# Designing a nanobody against a MoaD/ThiS family protein

The target is a MoaD/ThiS family protein from Methanohalophilus.

Target sequence: MAAKKVRLFANVREKAGTSEIEVNGDTVSEILDEIIAKYPNLEELIFEDGKKLRGYINILINGENIQHIEGTDSTITEKDEVAIFPPVSGG

Starting nanobody, numbered sequentially along its chain: QWQLVESGGGLVQAGGSLRLSCTASGFISSKVVFGWYRQTAGNEREWVAFIDDFSDTLYADSVKGRFTISRDNAKNTVYLQMNSLKPEDTAVYYCAASDLEYETSSWGQGTPVTVSS

Co-folded model of the target and the binder:
Amino acid sequence: MAAKKVRLFANVREKAGTSEIEVNGDTVSEILDEIIAKYPNLEELIFEDGKKLRGYINILINGENIQHIEGTDSTITEKDEVAIFPPVSGG
Amino acid sequence: QWQLVESGGGLVQAGGSLRLSCTASGFISSKVVFGWYRQTAGNEREWVAFIDDFSDTLYADSVKGRFTISRDNAKNTVYLQMNSLKPEDTAVYYCAASDLEYETSSWGQGTPVTVSS
């Protein structure tokens, strides 16, 4: 499978040391696992204890939040634009 | 702690333009990210645009090419330039911000935008 491009913003970009990465995987769950394998310091920004996705992290496929697709089961092709950025919400 | 104050909403005909502004006031760090959201009756808030502390931007597909988010860090202000407006853009627009250093966040009060056909 061809690698997927993932854009990283703000503190996610800063922790990764790059604003764009390439990872393998056909679902959000699979690419997140590979992201953490390559960039272990991102784990605390993306996941809670026990590998639960933080409810406030934003993951978009072509500008659509995965919460409105199939969550971490959402499928990704090599032509999709994936973005990960921190929450922008009042609390 | 800190507040977001929005301005620039109003009534405009289809094809027209509006510029929204949102200023953060109070105690914030240099690591603030901003977003614009919008909400129509009976629906959840929909993300529209995002700008990070490096000024990199991201847009929802529905507004790409028509809307531009920008920021003036000296004024702690984020803007949304909305061009080629459509009736589907009618909504209450909300500014949101997160301070990633102090781990605080805020919403603006919302500014209504009505696009008439």

All structures here are predicted, and all outcomes are computed from their interfaces rather than measured.

## 1. S105Y

The calculation rates S105Y about level with the starting design, which remains the reference. In CDR3, Ser105 only grazes the target's tail at Ser89, Gly90 and Gly91. Tyrosine rests against Ser89 and Gly90, but these small residues probably offer an aromatic ring little surface to bury.

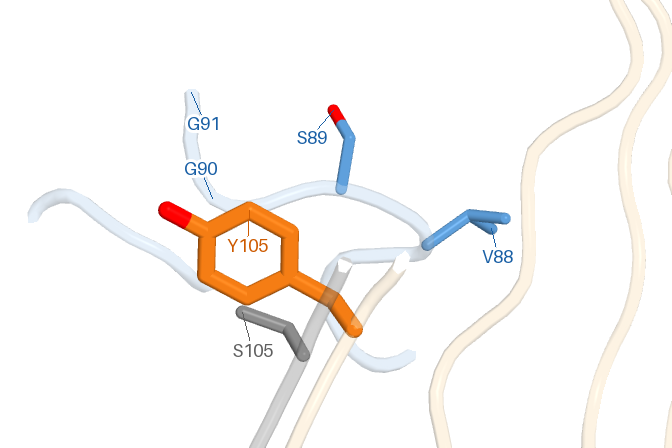
S105Y beside target Val88 to Gly91, with the old side chain gray, the new one orange and target residues blue. These views use one predicted model apiece and draw its polar contacts as dashes; the text goes by what most predictions agree on, which may be fewer bonds.

## 2. A96Y

A96Y is predicted to diminish binding. Ala96 in CDR3 lightly contacts target Val88 and Ser89. Tyrosine presses against both and reaches Gly90, hydrogen bonding to its backbone. However, binder Ser98 loses its hydrogen bond to the target's Pro87 backbone, suggesting that the bulky ring disturbs the neighboring fit.

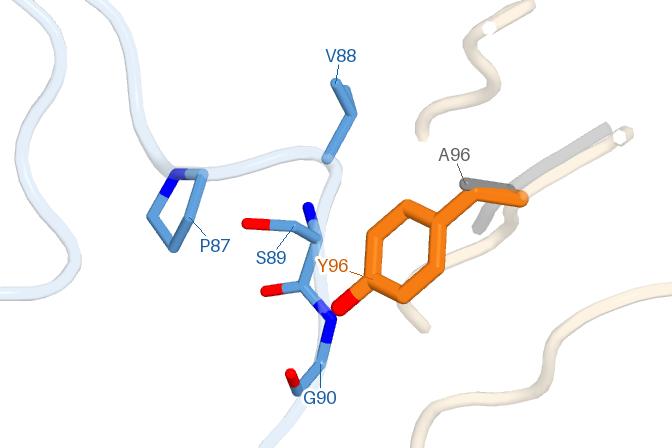
A96Y with target Pro87, Val88, Ser89 and Gly90.

## 3. V33W+L100S

V33W+L100S leaves predicted binding essentially unchanged and is not kept. Val33 in CDR1 only brushes the target, whereas tryptophan lies against target Ala10, Asn11, Pro86 and Val88 and hydrogen bonds to the Pro87 backbone. Framework Trp47 also gains contact with target Phe85.

In CDR3, serine gives up Leu100's contacts with target Asn11 and Pro86, and binder Ser98 loses its hydrogen bond. The tryptophan seems to take over what CDR3 surrenders, so gains and losses may cancel.

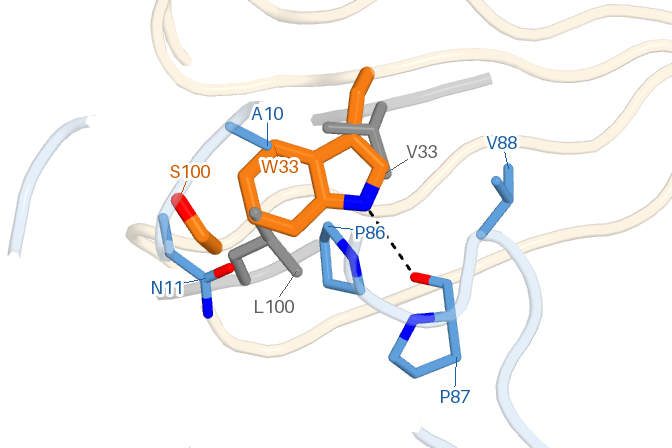
V33W+L100S with target Ala10, Asn11 and Pro86 to Val88.

## 4. F50Y

By the model, F50Y is about as likely to bind as the reference, so Phe50 stays. Either ring at this CDR2 position sits against target Phe9, Phe85 and Val88. This hydrophobic patch appears to suit an aromatic side chain, with no evident use for the hydroxyl.

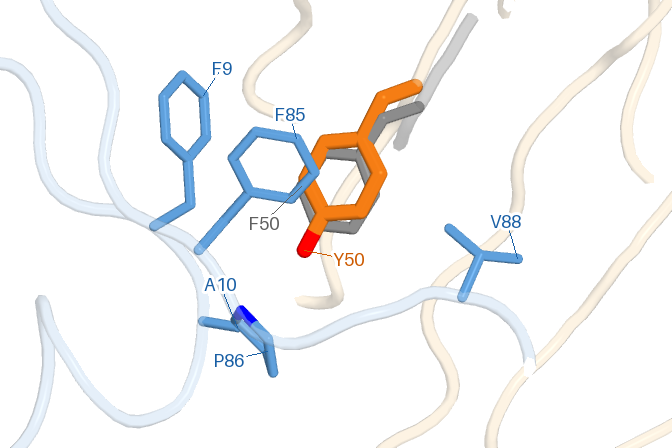
F50Y among target residues including Phe9, Phe85 and Val88.

## 5. D56Y+L58W

D56Y+L58W is strongly disfavored by the calculation. In the reference CDR2, Asp56 contacts target Phe9 and forms a salt bridge with Arg13, while Leu58 lies on the target's strand residues Phe9, Ala83 and Phe85. The model cannot place this variant reliably, so its contacts are unknown. Lost charge and crowding are both plausible causes.

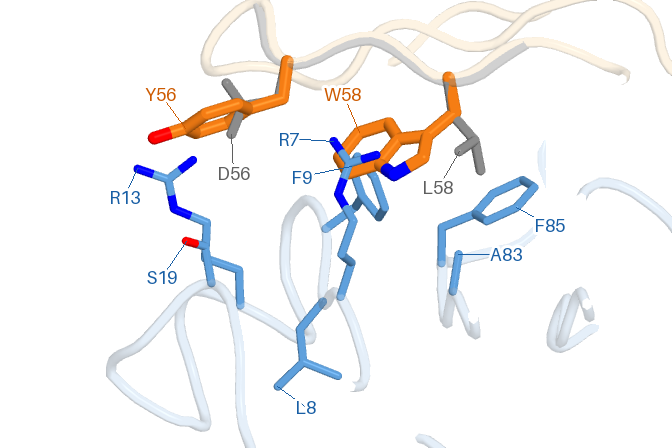
D56Y+L58W laid onto the reference pose, near target Phe9, Arg13, Ala83 and Phe85.

## 6. D56L+L58W

Predicted binding falls sharply with D56L+L58W. Leu56 keeps the contact with target Phe9 but cannot form a salt bridge with Arg13. Trp58 meets target Arg7, Phe9, Glu81 and Ala83, without leucine's contact to Phe85. Binder Asp61 also ends up near the like-charged target Glu81, and binder Leu100 leaves target Asn11.

A repulsive pairing of binder Asp53 with target Glu14 disappears, evidently without compensating. Tryptophan may be too large here, though neither change is tested alone.

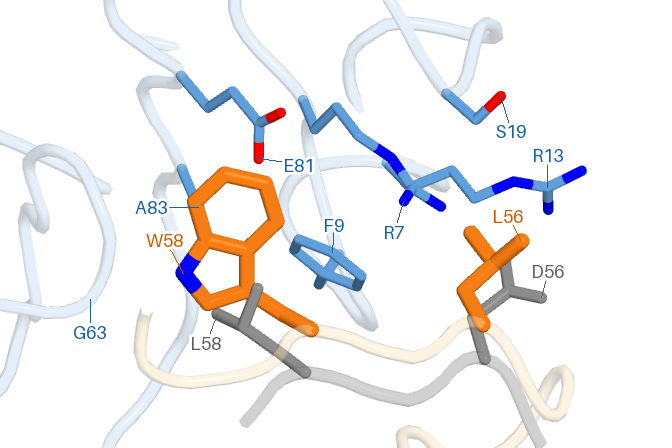
D56L+L58W with target residues including Arg7, Phe9, Arg13, Glu81 and Ala83.

## 7. V33T+S98K

V33T+S98K makes the nanobody less likely to bind, by the model. Thr33 skims the target much as valine does. In CDR3, Lys98 trades serine's hydrogen bond to target Pro87 for contact with Val88 and a backbone-to-backbone hydrogen bond there. Binder Leu100 loses target Pro86, and binder Trp47 shifts from target Gly63 to Phe85. A looser hold on the prolines may be the cost, but either change could be responsible.

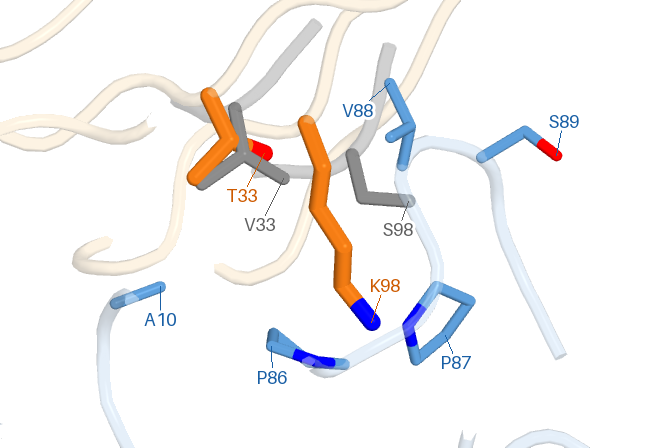
V33T+S98K with target Ala10 and Pro86 to Ser89.

## 8. D56G+S98F

The calculation heavily disfavors D56G+S98F. Glycine removes the CDR2 side chain that meets target Phe9 and Arg13, and phenylalanine replaces the small CDR3 residue bonded to the target's Pro87 backbone. No dependable complex emerges, so blaming the loss of those interactions is only an inference.

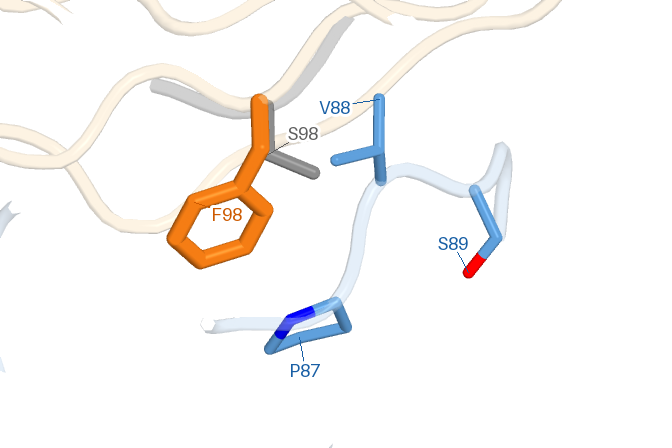
S98F, with the variant laid onto the reference pose, beside target Pro87, Val88 and Ser89.

## 9. V33I+D52S

With V33I+D52S, the model finds binding much less likely. In the reference, Val33 makes only glancing contact, whereas Asp52 in CDR2 nestles against target Phe9 and Ala10 and hydrogen bonds to the Ala10 backbone. The shorter, neutral serine may fail to fill that role. The variant's placement is uncertain, however, and isoleucine could contribute.

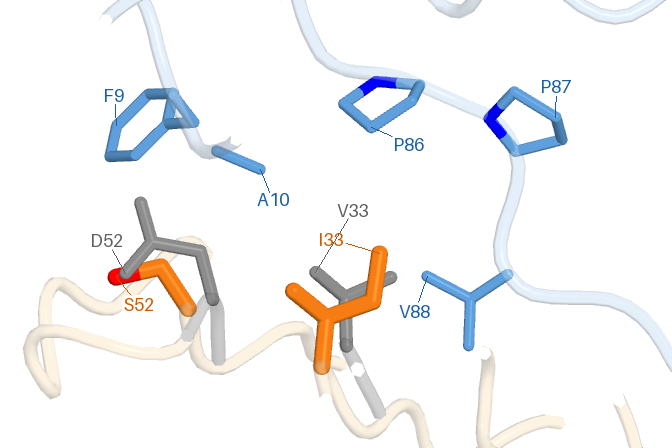
V33I+D52S near target Phe9, Ala10 and Pro86 to Val88.

## 10. L58Y

L58Y is predicted to diminish binding greatly. Leu58 fits against target Phe9, Ala83 and Phe85, and with tyrosine the model settles on no trustworthy arrangement. This single change implicates position 58 directly. Together with both tryptophan variants, it suggests that this part of the target's sheet lacks room for a large ring.

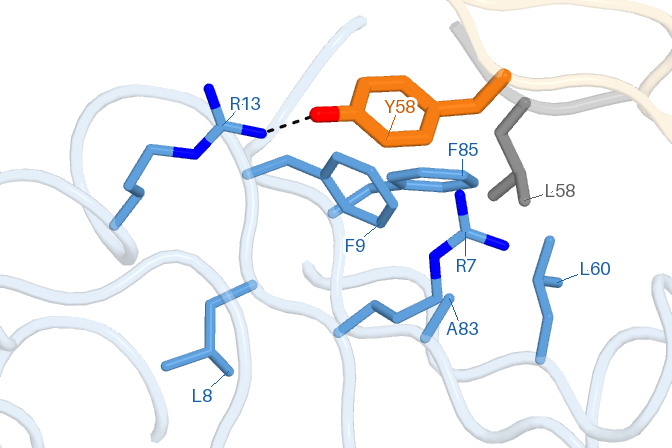
L58Y near target residues including Phe9, Leu60, Ala83 and Phe85.

## 11. S105G

S105G is roughly neutral in the calculation and is not carried forward. Glycine retains faint contact with target Ser89 and Gly90, though not Gly91. Since neither enlarging nor removing the side chain matters much, binder position 105 appears permissive.

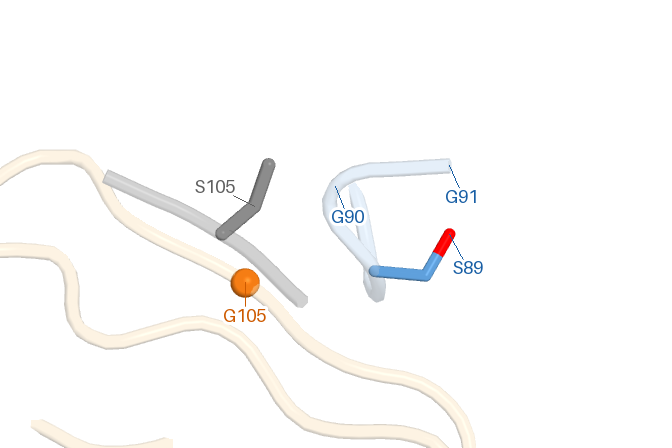
S105G beside target Ser89, Gly90 and Gly91.

## 12. V32N

V32N is favored by the calculation and becomes the new reference. Neither valine nor asparagine at this CDR1 position makes lasting contact with the target, so direct contacts do not explain the gain. An effect on the loop's conformation is one possibility.

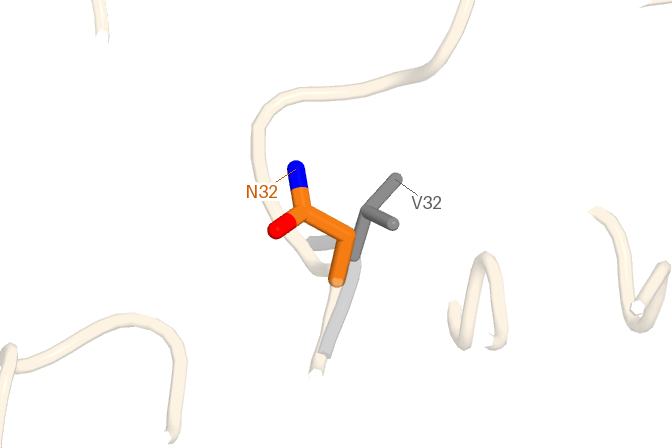
V32N, with no target residue close enough to be drawn.

## 13. V33A+A96T

Added to the V32N reference, V33A+A96T is predicted to diminish binding. Binder Val33 now sits against target Val88, and alanine scarcely reaches it. Thr96 gains contact with Val88 and a hydrogen bond to its backbone, while binder Leu100 loses target Asn11. As with A96Y, a new hydrogen bond accompanies a loss elsewhere, although shortening residue 33 could equally explain this result.

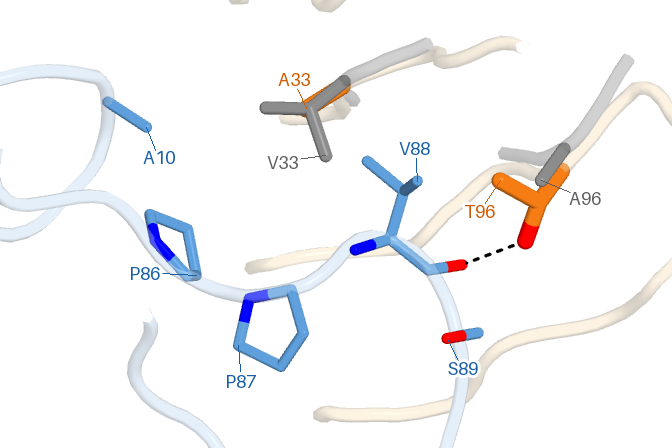
V33A+A96T with target Ala10 and Pro86 to Ser89.

## 14. V33F+A97Y

The V33F+A97Y variant is far less likely to bind, by the model. Phe33 contacts target Pro86 instead of Val88, and Tyr97 in CDR3 engages Val88 as weakly as alanine does.

In the framework, Trp47 exchanges target Gly63 for Phe85, and Trp107 gains target Val88. In CDR2, Phe50 loses target Val88 and Asp52 loses target Phe9. The added bulk may unsettle CDR2, but size at position 33 alone is a doubtful explanation, since variant 3 accommodates tryptophan.

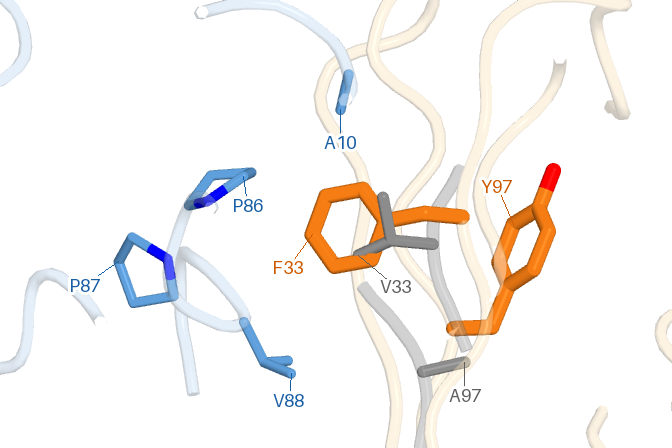
V33F+A97Y with target Ala10, Pro86, Pro87 and Val88.

## 15. S98N

S98N is predicted to boost binding and joins V32N in the reference. Like serine, Asn98 hydrogen bonds to the backbone of target Pro87. It also lies against target Val88 and forms a backbone-to-backbone hydrogen bond with it.

Lysine in variant 7 makes the same Val88 contacts but loses Pro87. A compact amide seems well suited to this loop's exposed backbone, adding interactions while preserving the existing one.

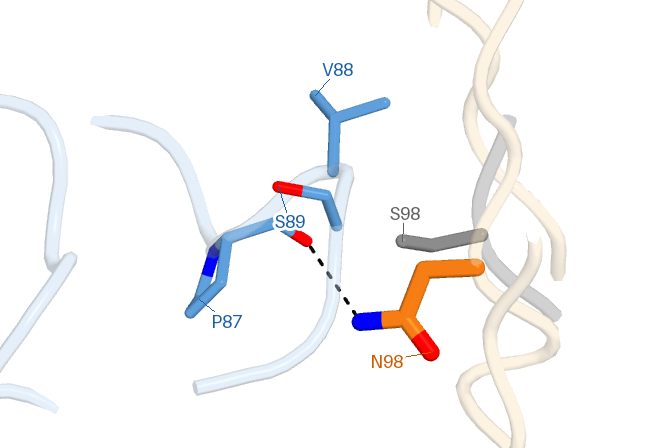
S98N beside target Pro87, Val88 and Ser89.

## 16. F54E+L58V

The calculation favors F54E+L58V, and both changes are kept. Phe54 in CDR2 leans on target Ala10, Arg13 and Glu14. Glutamate keeps only Arg13, forming a salt bridge with this helix residue. Binder Asp52 and Asp53 also gain salt bridges to Arg13, while Asp56 loses its own.

Val58 retains target Phe9, Ala83 and Phe85 but gives up Leu60, which leucine reaches in the reference. The acidic cluster is a plausible source of the gain, yet the smaller hydrophobic residue may also help, and no variant separates them.

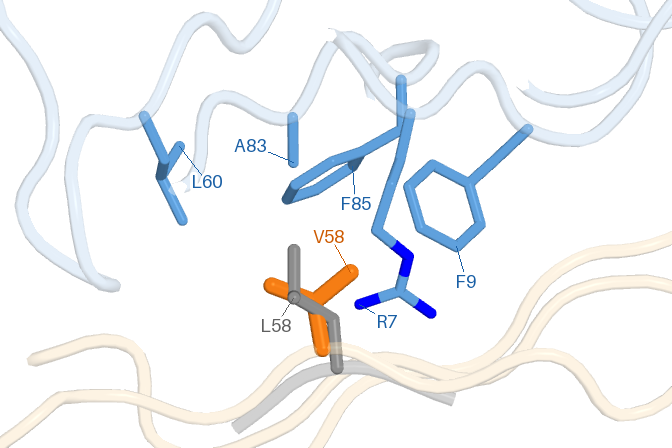
L58V with target Arg7, Phe9, Leu60, Ala83 and Phe85.

## What the target asks of a binder

The best design overall carries V32N+F54E+L58V+S98N and is strongly favored over the start by the calculation, with a confidently predicted interface.

Final sequence: QWQLVESGGGLVQAGGSLRLSCTASGFISSKNVFGWYRQTAGNEREWVAFIDDESDTVYADSVKGRFTISRDNAKNTVYLQMNSLKPEDTAVYYCAANDLEYETSSWGQGTPVTVSS

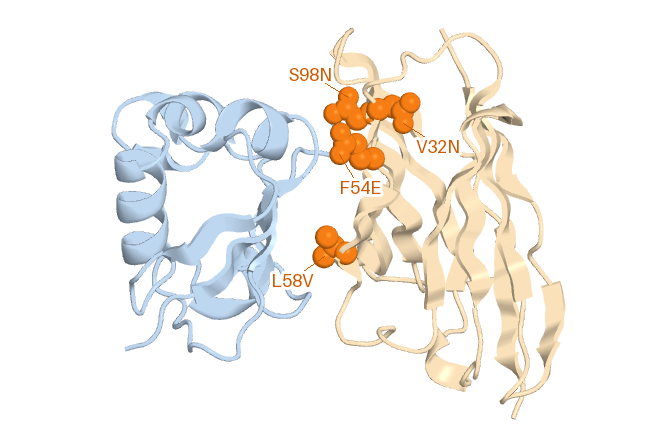
The final complex, with the target pale blue, the binder pale orange and side chains that differ from the start as orange spheres.

The predictions favor hydrophobic cover for the target's sheet around Phe9, Leu60, Ala83 and Phe85, supplied by binder Trp47, an aromatic ring at 50 and a modest aliphatic residue at 58. At the target's helix they favor complementary charge: binder Asp52, Asp53 and Glu54 surround target Arg13, and binder Lys31 pairs with target Glu14.

Along the target's tail, the preferred design uses binder Asn98 for backbone hydrogen bonds, flanked by Val33, Tyr37, Leu100 and Trp107. Binder position 105 tolerates both changes tried, and asparagine is favored over valine at 32 despite making no steady contact.

The predictions argue against large aromatics at binder positions 58 and 96. On evidence from paired changes only, they also caution against removing Asp52 or Asp56 and against bulky residues at 97 or 98. Overall, they favor compact side chains and matched charges over added bulk.